Interviewer: What is the target?

Designer: A C2 domain-containing protein from the conifer order Cupressales. The sequence may cover just one domain.

Interviewer: And the site?

Designer: A face of beta strands and the loops beside it. All structures and outcomes here come from computation, not experiment.

Interviewer: The target sequence is: MSKCVKVKVVKGNNLVVRDFFSRSSDPYVLLKLGPNLGSTRVVDKNLNPVWDEEFRFPITDFNRCSSLQLQVWDKDTVFGIDCLDPDDYMGEAVIDLKPLVKGDGFPAQGKVVLYASEGNCLFKDSVIVEHAEGKRVQDVCLRLRNVKSGLLYLQLEWTL

The starting design, an 86-residue minibinder, is: MSEARRTELEWHAIRIFFQFLDDGGKLPEVKAAKIRKLYKTVEELDFAIEQVKLIYEENDFSPGQKEIGRKLVEIIKDVKRELEAQ

Co-folded model of the target and the binder:
Amino acid sequence: MSKCVKVKVVKGNNLVVRDFFSRSSDPYVLLKLGPNLGSTRVVDKNLNPVWDEEFRFPITDFNRCSSLQLQVWDKDTVFGIDCLDPDDYMGEAVIDLKPLVKGDGFPAQGKVVLYASEGNCLFKDSVIVEHAEGKRVQDVCLRLRNVKSGLLYLQLEWTL
Amino acid sequence: MSEARRTELEWHAIRIFFQFLDDGGKLPEVKAAKIRKLYKTVEELDFAIEQVKLIYEENDFSPGQKEIGRKLVEIIKDVKRELEAQ
């Protein structure tokens, strides 16, 4: 079996409004790790959606691409001729998975802290914790870029 | 075309493919309308065709999902033919 990283798209928070009538949005998340793709379901009329959807991405070309890319979009839900416009962009984020999936050299039963900075999408410091049998778990809160607001919460898992 | 434009169009292809999967391949006219608004040249439409093929070939989709991908390729080809006729 090929090794996989598990990505759970947990929830969004304070997402931008894209439907001016409802003062809300119908958000969904697209995921890309190299050639591997995923899409969450749409959550209707909710700026704080809970998806709790899990995706498994094989790690076969990690040397070429280790960055998980995410985009959030508003599904066009108005029916009519002038409602055939493309969906509205709600921001994007990226996170480097290399710290999660690196081989040996992880501190003995310890933690690795990834610090939030202007150079990354982390809204808060993110901690990678290694458990028994080489299982690593990382909770992630990402600030969506190129939009006025929005947070995206992920849970990542890797097992050696 | 620029790297930024290629990246933008790649994401549009991904998004439209998943939308077409979500409606079970039942809203082809909506997808055609979105394709016309997002892709402006024959070169860009050729890129879209190639991207959609790569998506359903390189990912673990069911035979039915791949058939929806093939339908999307045909929709993009129709839009391309429309543009070529102008």

How do they meet?

Designer: The binder's first helix lies across the strands, against target Tyr28, Leu30, Lys32, Leu37 and Trp73. Its second meets the target loop from Leu84 to Asp87, while its third helix and a loop approach target Leu37. This design is our first baseline, and only a mutant that does better replaces it.

Interviewer: Is Thr7Glu/Asp22Glu expected to keep, gain or lose binding?

Designer: It is likely to keep it. Neither original residue, both in the first helix, makes steady contact. Glu7 only grazes target Gln69, and Glu22 target Val42 and Lys75, apparently too lightly to matter. The baseline stays.

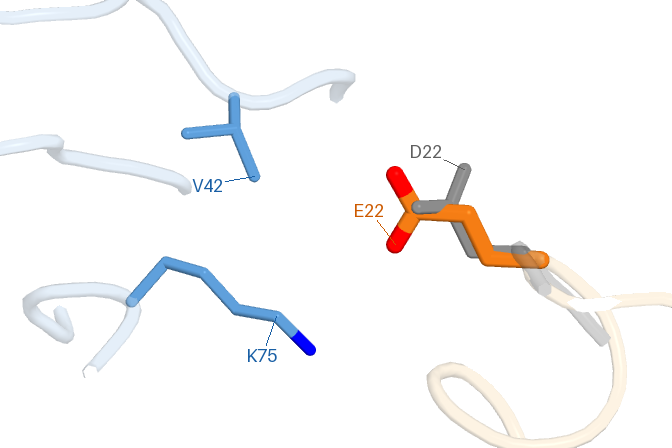
Asp22Glu with target Val42 and Lys75, showing the old side chain in gray, the new in orange and the target's residues in blue. Dashes in these pictures mark polar contacts in a single prediction; only those that persist from model to model count as bonds in the text.

Interviewer: Should I expect Glu10Tyr to leave binding intact?

Designer: Expect it to worsen. Glu10, in the first helix, forms a salt bridge with target Lys32. Tyrosine rests against that lysine but has no charge to pair with it, and binder Ile14 trades Lys32 for target Leu30. The lost charge pairing is the probable cost.

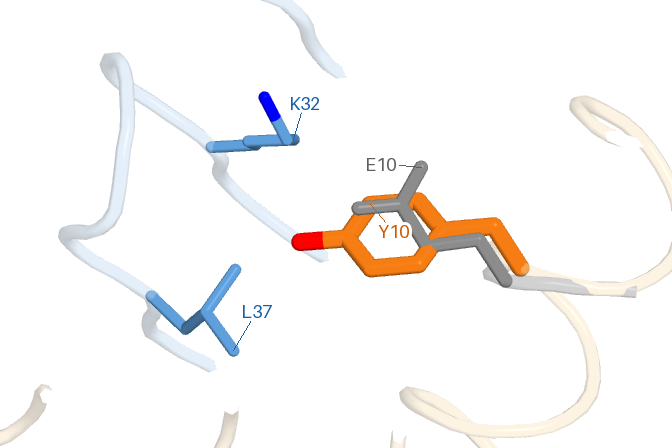
Glu10Tyr with target Lys32 and Leu37.

Interviewer: Is Thr7Glu alone expected to increase affinity?

Designer: No, essentially no change is expected. Once again the longer side chain just brushes target Gln69, which suggests that this position lies outside the working interface.

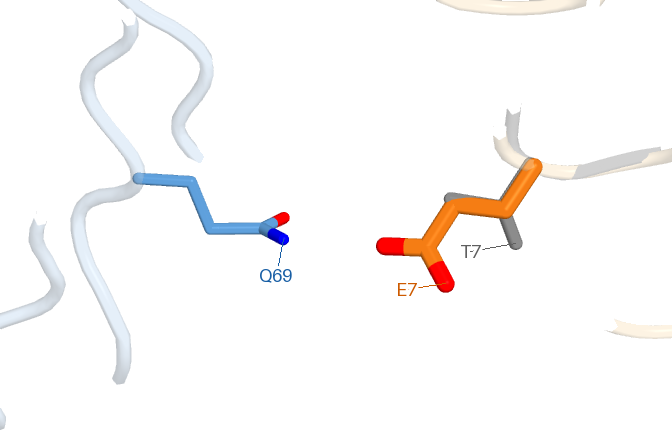
Thr7Glu with target Gln69.

Interviewer: Verdict on Arg15Pro?

Designer: Predicted to be neutral. Arg15, in the first helix, lies against target Tyr28, Leu30 and Trp73. Proline keeps the first two, while binder His12 takes up Trp73 and binder Gln19 reaches target Lys75. Proline usually strains a helix, so the tolerance is surprising; the neighbours may compensate. It is not carried forward.

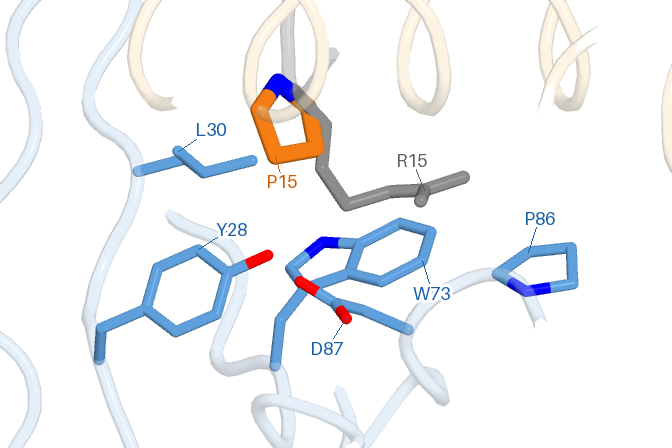
Arg15Pro with target Tyr28, Leu30, Trp73, Pro86 and Asp87.

Interviewer: How would Phe18Leu/Lys37Ala change engagement with the target?

Designer: It weakens the modelled engagement. Phe18, in the first helix, covers target Leu37, Gly38 and Ser39, which the smaller leucine only skims. Binder Lys37, in the second helix, pairs with target Asp85 and leans on Pro86; alanine loses the salt bridge and scarcely reaches the proline. Binder Asn59 also loses a hydrogen bond to the backbone of target Leu37. Either change could be responsible.

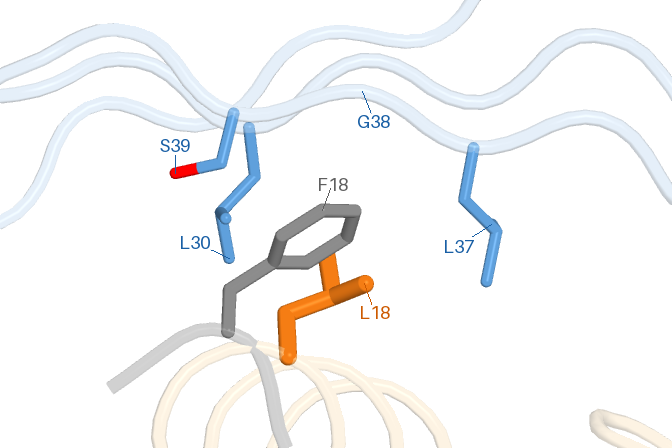
Phe18Leu with target Leu30, Leu37, Gly38 and Ser39.

Interviewer: Is Lys31Trp likely to keep, gain or lose binding?

Designer: It is predicted to gain, and becomes the baseline. Yet neither side chain at this second-helix position steadily touches the target. Elsewhere, binder Ile14 and Phe18 pick up target Leu30, and binder Gln19 settles against target Tyr28 but loses its hydrogen bond to Asp87. Binder Val30 and Ala33 leave target Leu84. Tryptophan may adjust how the helices sit, but the contacts give no direct explanation.

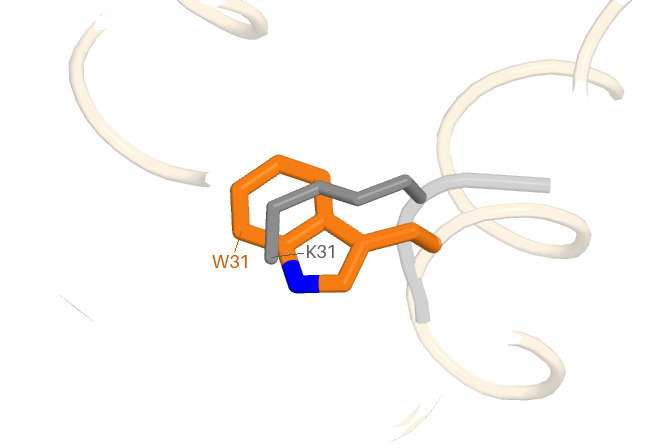
Lys31Trp, with no target residue near enough to be drawn.

Interviewer: Should I expect Arg15Tyr to change binding?

Designer: Yes, the prediction is much worse. In this baseline Arg15 rests on target Leu30 and Trp73. Tyrosine keeps Trp73, exchanges Leu30 for Tyr28 and hydrogen-bonds to target Asp88. Those contacts look reasonable and do not account for so large a drop.

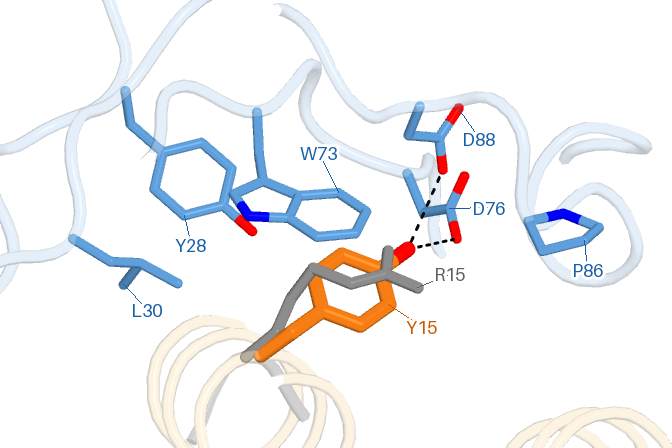
Arg15Tyr with target Tyr28, Leu30, Trp73, Asp76, Pro86 and Asp88.

Interviewer: Is Arg15Tyr/Gln19Arg expected to increase affinity?

Designer: Yes, an increase is expected, and both changes join Trp31 in the baseline. Tyr15 now lies against target Trp73, Pro86 and Asp87, hydrogen-bonding to the Asp87 backbone. One helical turn along, Arg19 keeps glutamine's contact with target Tyr28 but loses its hydrogen bond to Lys75, leaving two positive charges close together. Binder Asp22 and Asp23 lose their salt bridges to that lysine too. However, binder Val30 and Ala33 regain target Leu84, and binder Lys34 bonds to the backbone of target Asp85.

Since tyrosine alone fares badly, its value depends on Arg19, which perhaps lets the ring settle against the loop. We have no mutant with Gln19Arg alone.

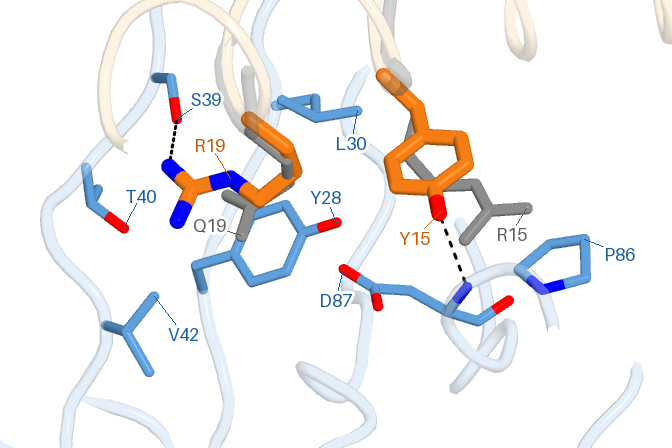
Arg15Tyr/Gln19Arg with target Tyr28, Leu30, Ser39, Thr40, Val42, Pro86 and Asp87.

Interviewer: Verdict on Arg19Asp/Lys34Ile?

Designer: Strongly detrimental in the prediction. Asp19 replaces the like-charge pairing with a salt bridge to target Lys75, but gives up Tyr28. In the second helix, Lys34 bonds to the backbone of target Cys83 and Asp85; isoleucine's side chain cannot, and only grazes target Ile81. The binder shifts, and Tyr15 loses target Pro86 and its bond to Asp87. The changes cannot be separated, but the new salt bridge does not make up for the losses.

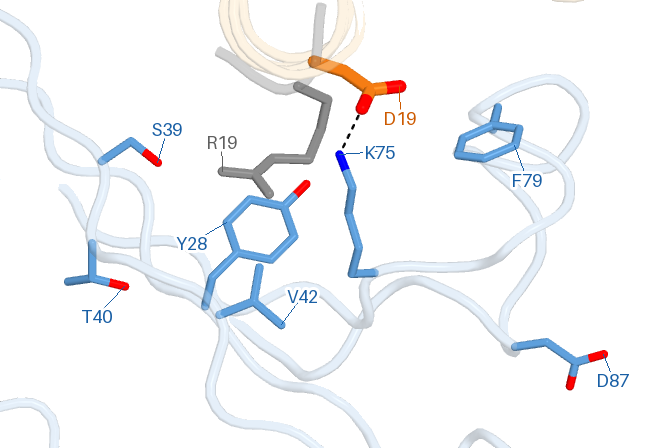
Arg19Asp with target Tyr28, Ser39, Thr40, Val42, Lys75, Phe79 and Asp87.

Interviewer: How would Leu38Ser affect engagement?

Designer: It is predicted to weaken it. Leu38, in the second helix, sits against the nonpolar ring of target Pro86. Small, polar serine hardly reaches it, so the likely cost is lost hydrophobic contact.

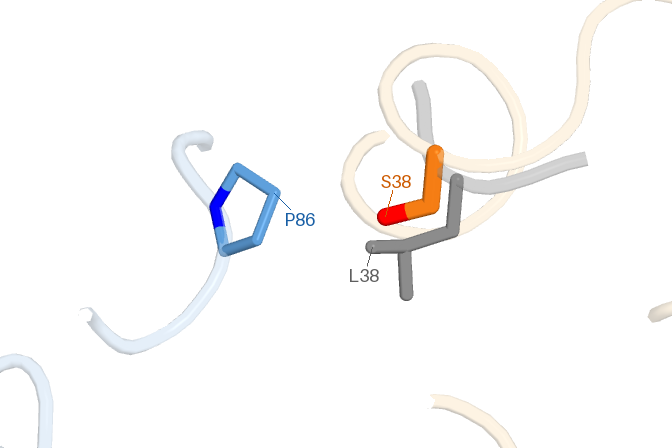
Leu38Ser with target Pro86.

Interviewer: Would Ile14Met/Phe18Leu keep, gain or lose binding?

Designer: A large loss is predicted. Ile14, in the first helix, fits among target Leu30, Lys32 and Leu37; methionine keeps both leucines but swaps Lys32 for Leu31. Leu18 loses target Leu37 and only skims the rest of phenylalanine's patch, and binder Asn59 again loses its bond to Leu37. Both mutants with Leu18 fare poorly, which casts suspicion on it, though neither isolates it.

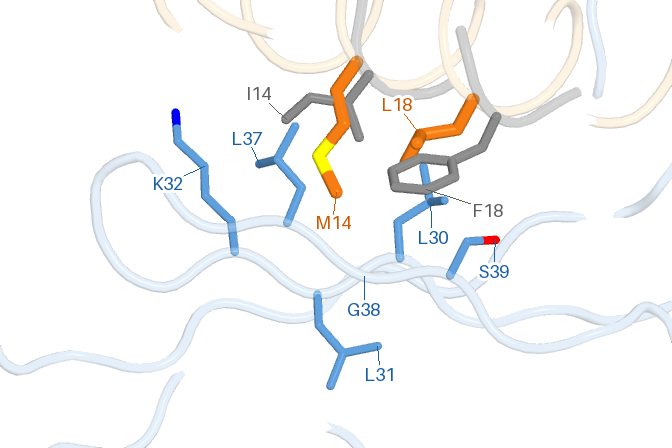
Ile14Met/Phe18Leu with target Leu30, Leu31, Lys32, Leu37, Gly38 and Ser39.

Interviewer: Should I expect Glu10Asp to leave binding intact?

Designer: Yes, it is predicted to stay about the same. The shorter aspartate still forms the salt bridge with target Lys32, although binder Ile14 slips off that lysine. Set beside Glu10Tyr, this suggests that charge matters more here than length. The baseline keeps Glu10.

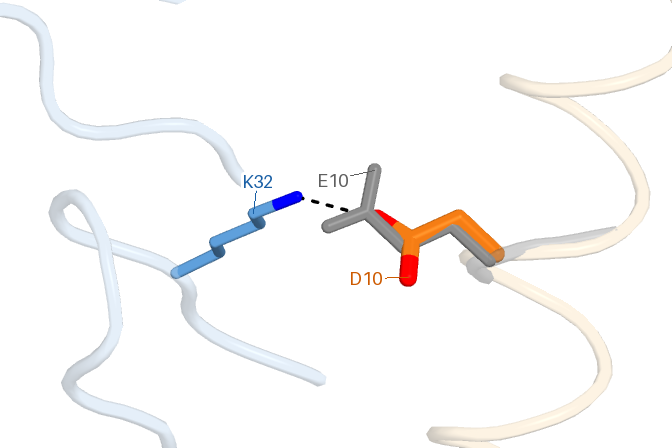
Glu10Asp with target Lys32.

Interviewer: Is Ile14Glu/Tyr15Phe expected to raise affinity?

Designer: No, a large decrease is expected. The mutant cannot be placed on the target with confidence, so its contacts are unknown. Glutamate would put a charge where isoleucine meets target Leu30 and Leu37, and phenylalanine lacks tyrosine's hydroxyl, the likely partner for the backbone of target Asp87. Either or both might hurt.

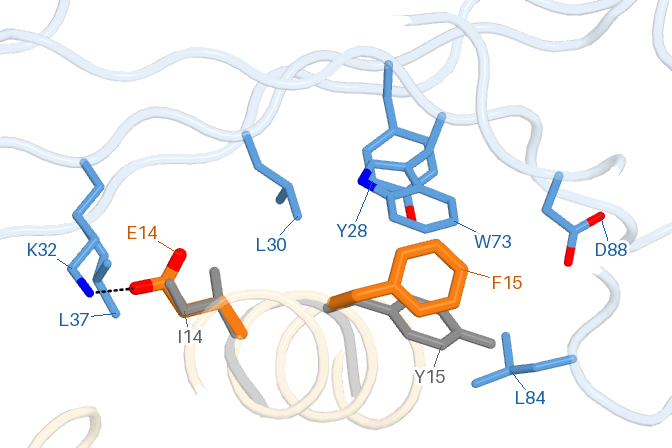
Ile14Glu/Tyr15Phe with target Tyr28, Leu30, Lys32, Leu37, Trp73, Leu84 and Asp88.

Interviewer: Verdict on Asp23Glu/Lys37Arg?

Designer: Computed to be neutral. Asp23, in the first helix, sits near the like-charged target Asp82, whereas glutamate brushes target Lys75. Arg37 preserves lysine's salt bridge to target Asp85 and contact with Pro86, and adds packing and a backbone hydrogen bond at target Leu84. The extra contacts bring no clear gain, so the baseline stands.

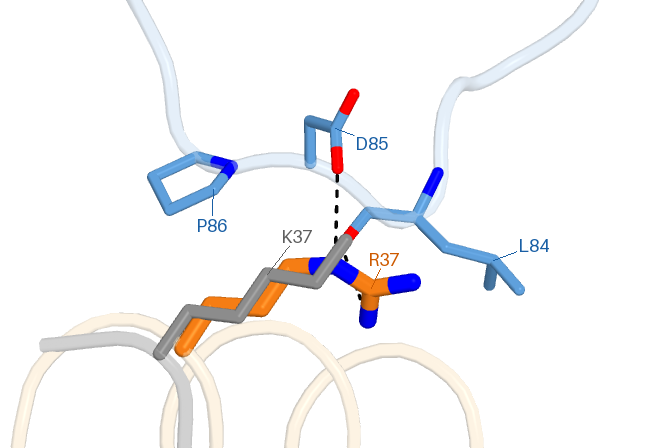
Lys37Arg with target Leu84, Asp85 and Pro86.

Interviewer: How would Asn59Leu change engagement?

Designer: The modelled engagement weakens. Asn59, in a binder loop, hydrogen-bonds to the backbone of target Pro35 and Leu37. Leucine is similar in size and touches Leu37, but its side chain cannot make those bonds. Binder His12 and Tyr15 also lose target Trp73, so the asparagine may help hold the whole binder in position.

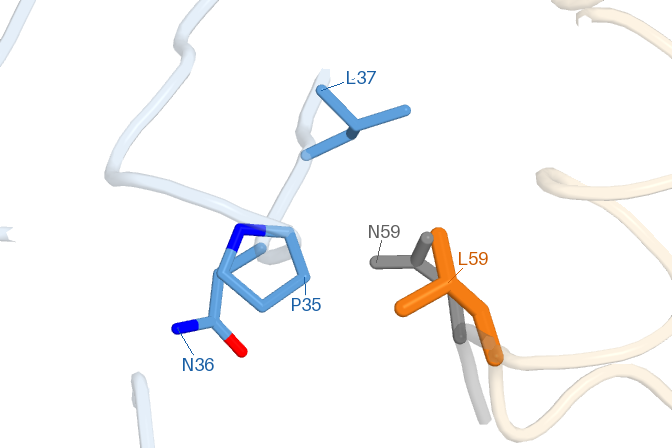
Asn59Leu with target Pro35, Asn36 and Leu37.

Interviewer: Is Leu38Arg likely to keep, gain or lose binding?

Designer: It is predicted to lose a great deal. A positive charge might seem suited to this acidic loop, but arginine only grazes target Pro86 and Asp87, giving up leucine's packing. Binder Tyr15 also loses Pro86 and its bond to Asp87, and binder His12 leaves target Trp73. As with serine, the lesson seems to be that Pro86 needs a nonpolar partner here.

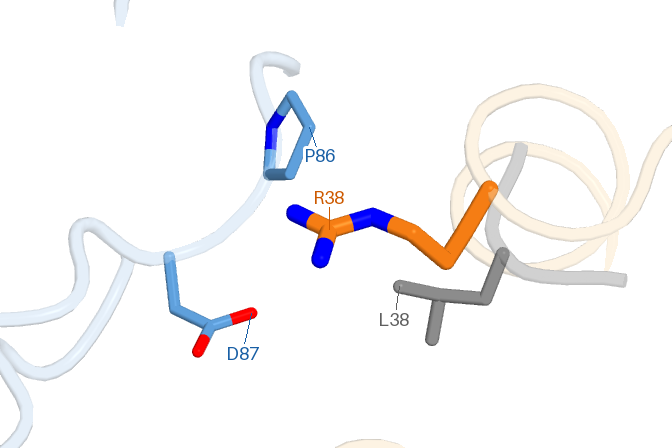
Leu38Arg with target Pro86 and Asp87.

Interviewer: Should I expect Glu10Tyr/Asn59Trp to alter binding?

Designer: Yes, expect it to be far worse. Tyr10 again touches target Lys32 without a salt bridge. Trp59 spreads over target Asn36, Phe57 and Pro58 and keeps a bond to the Leu37 backbone, but loses the one to Pro35. Glu10Tyr was already unfavourable on the starting design, so tryptophan's share is uncertain, but its broader contact does not rescue the mutant.

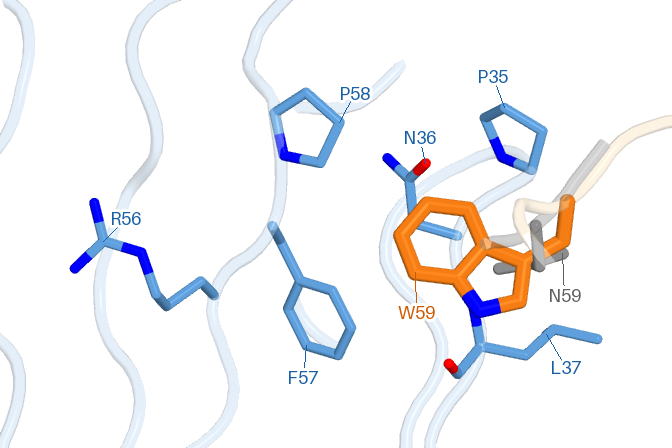
Asn59Trp with target Pro35, Asn36, Leu37, Arg56, Phe57 and Pro58.

Interviewer: Is Phe18Met expected to increase affinity?

Designer: No, a decrease is expected. Methionine reaches the same target residues, Leu30, Leu37, Gly38 and Ser39, but binder Ile14 loses Leu30 and binder Asn59 loses its bond to Leu37. That bond disappears with leucine too. A flat, rigid ring probably covers this patch better and steadies its neighbours.

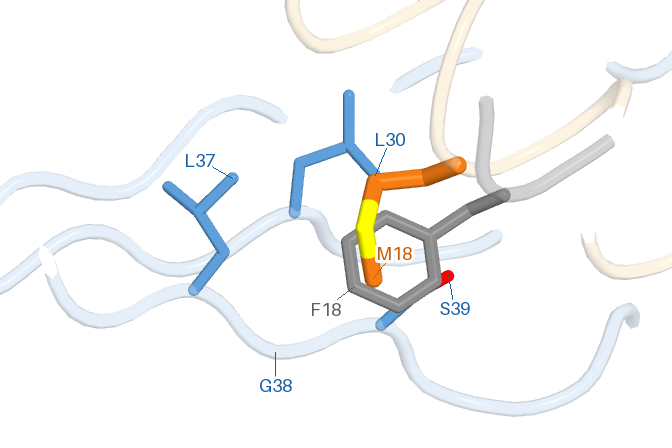
Phe18Met with target Leu30, Leu37, Gly38 and Ser39.

Interviewer: Which design is best overall?

Designer: The one carrying Arg15Tyr/Gln19Arg/Lys31Trp. It is predicted to bind far better than the start, and its interface is modelled with confidence.

Its sequence is: MSEARRTELEWHAIYIFFRFLDDGGKLPEVWAAKIRKLYKTVEELDFAIEQVKLIYEENDFSPGQKEIGRKLVEIIKDVKRELEAQ

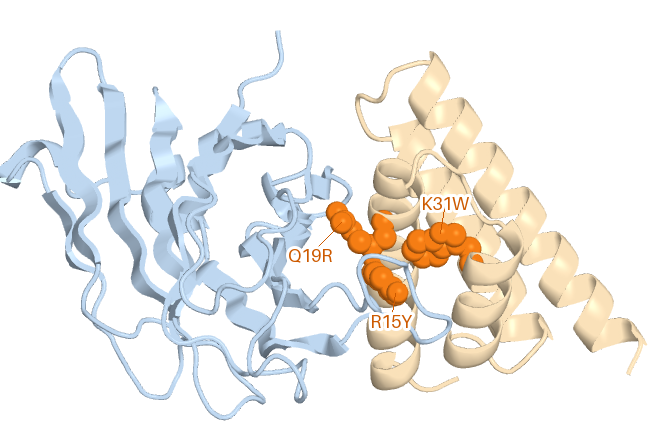
The final complex, with the target in pale blue, the binder in pale orange and the side chains that differ from the start as orange spheres.

Interviewer: What does this target want from a binder?

Designer: On the strands, the predictions favor a nonpolar core of binder Trp11, Ile14 and Phe18 over target Leu30 and its neighbours. The ring at 18 has the clearest support, while Trp11 is never varied. Around that core they favor an acid at binder position 10 for target Lys32, and Asn59 for the backbone of target Pro35 and Leu37.

At the target's loop, they favor binder Leu38 against Pro86 and Tyr15 bonding to Asp87, provided Arg19 accompanies it. Binder Lys34 for the loop backbone and a positive residue at 37 for Asp85 look worth keeping, though the evidence comes only from paired changes. Trp31 seems to help indirectly.

They disfavor replacing the ring at binder position 18, losing the charge at 10, putting polar side chains at 38 or hydrophobic ones at 59, and probably placing a charge at 14. Added contacts alone are a poor guide, since several mutants gain some and still lose predicted binding.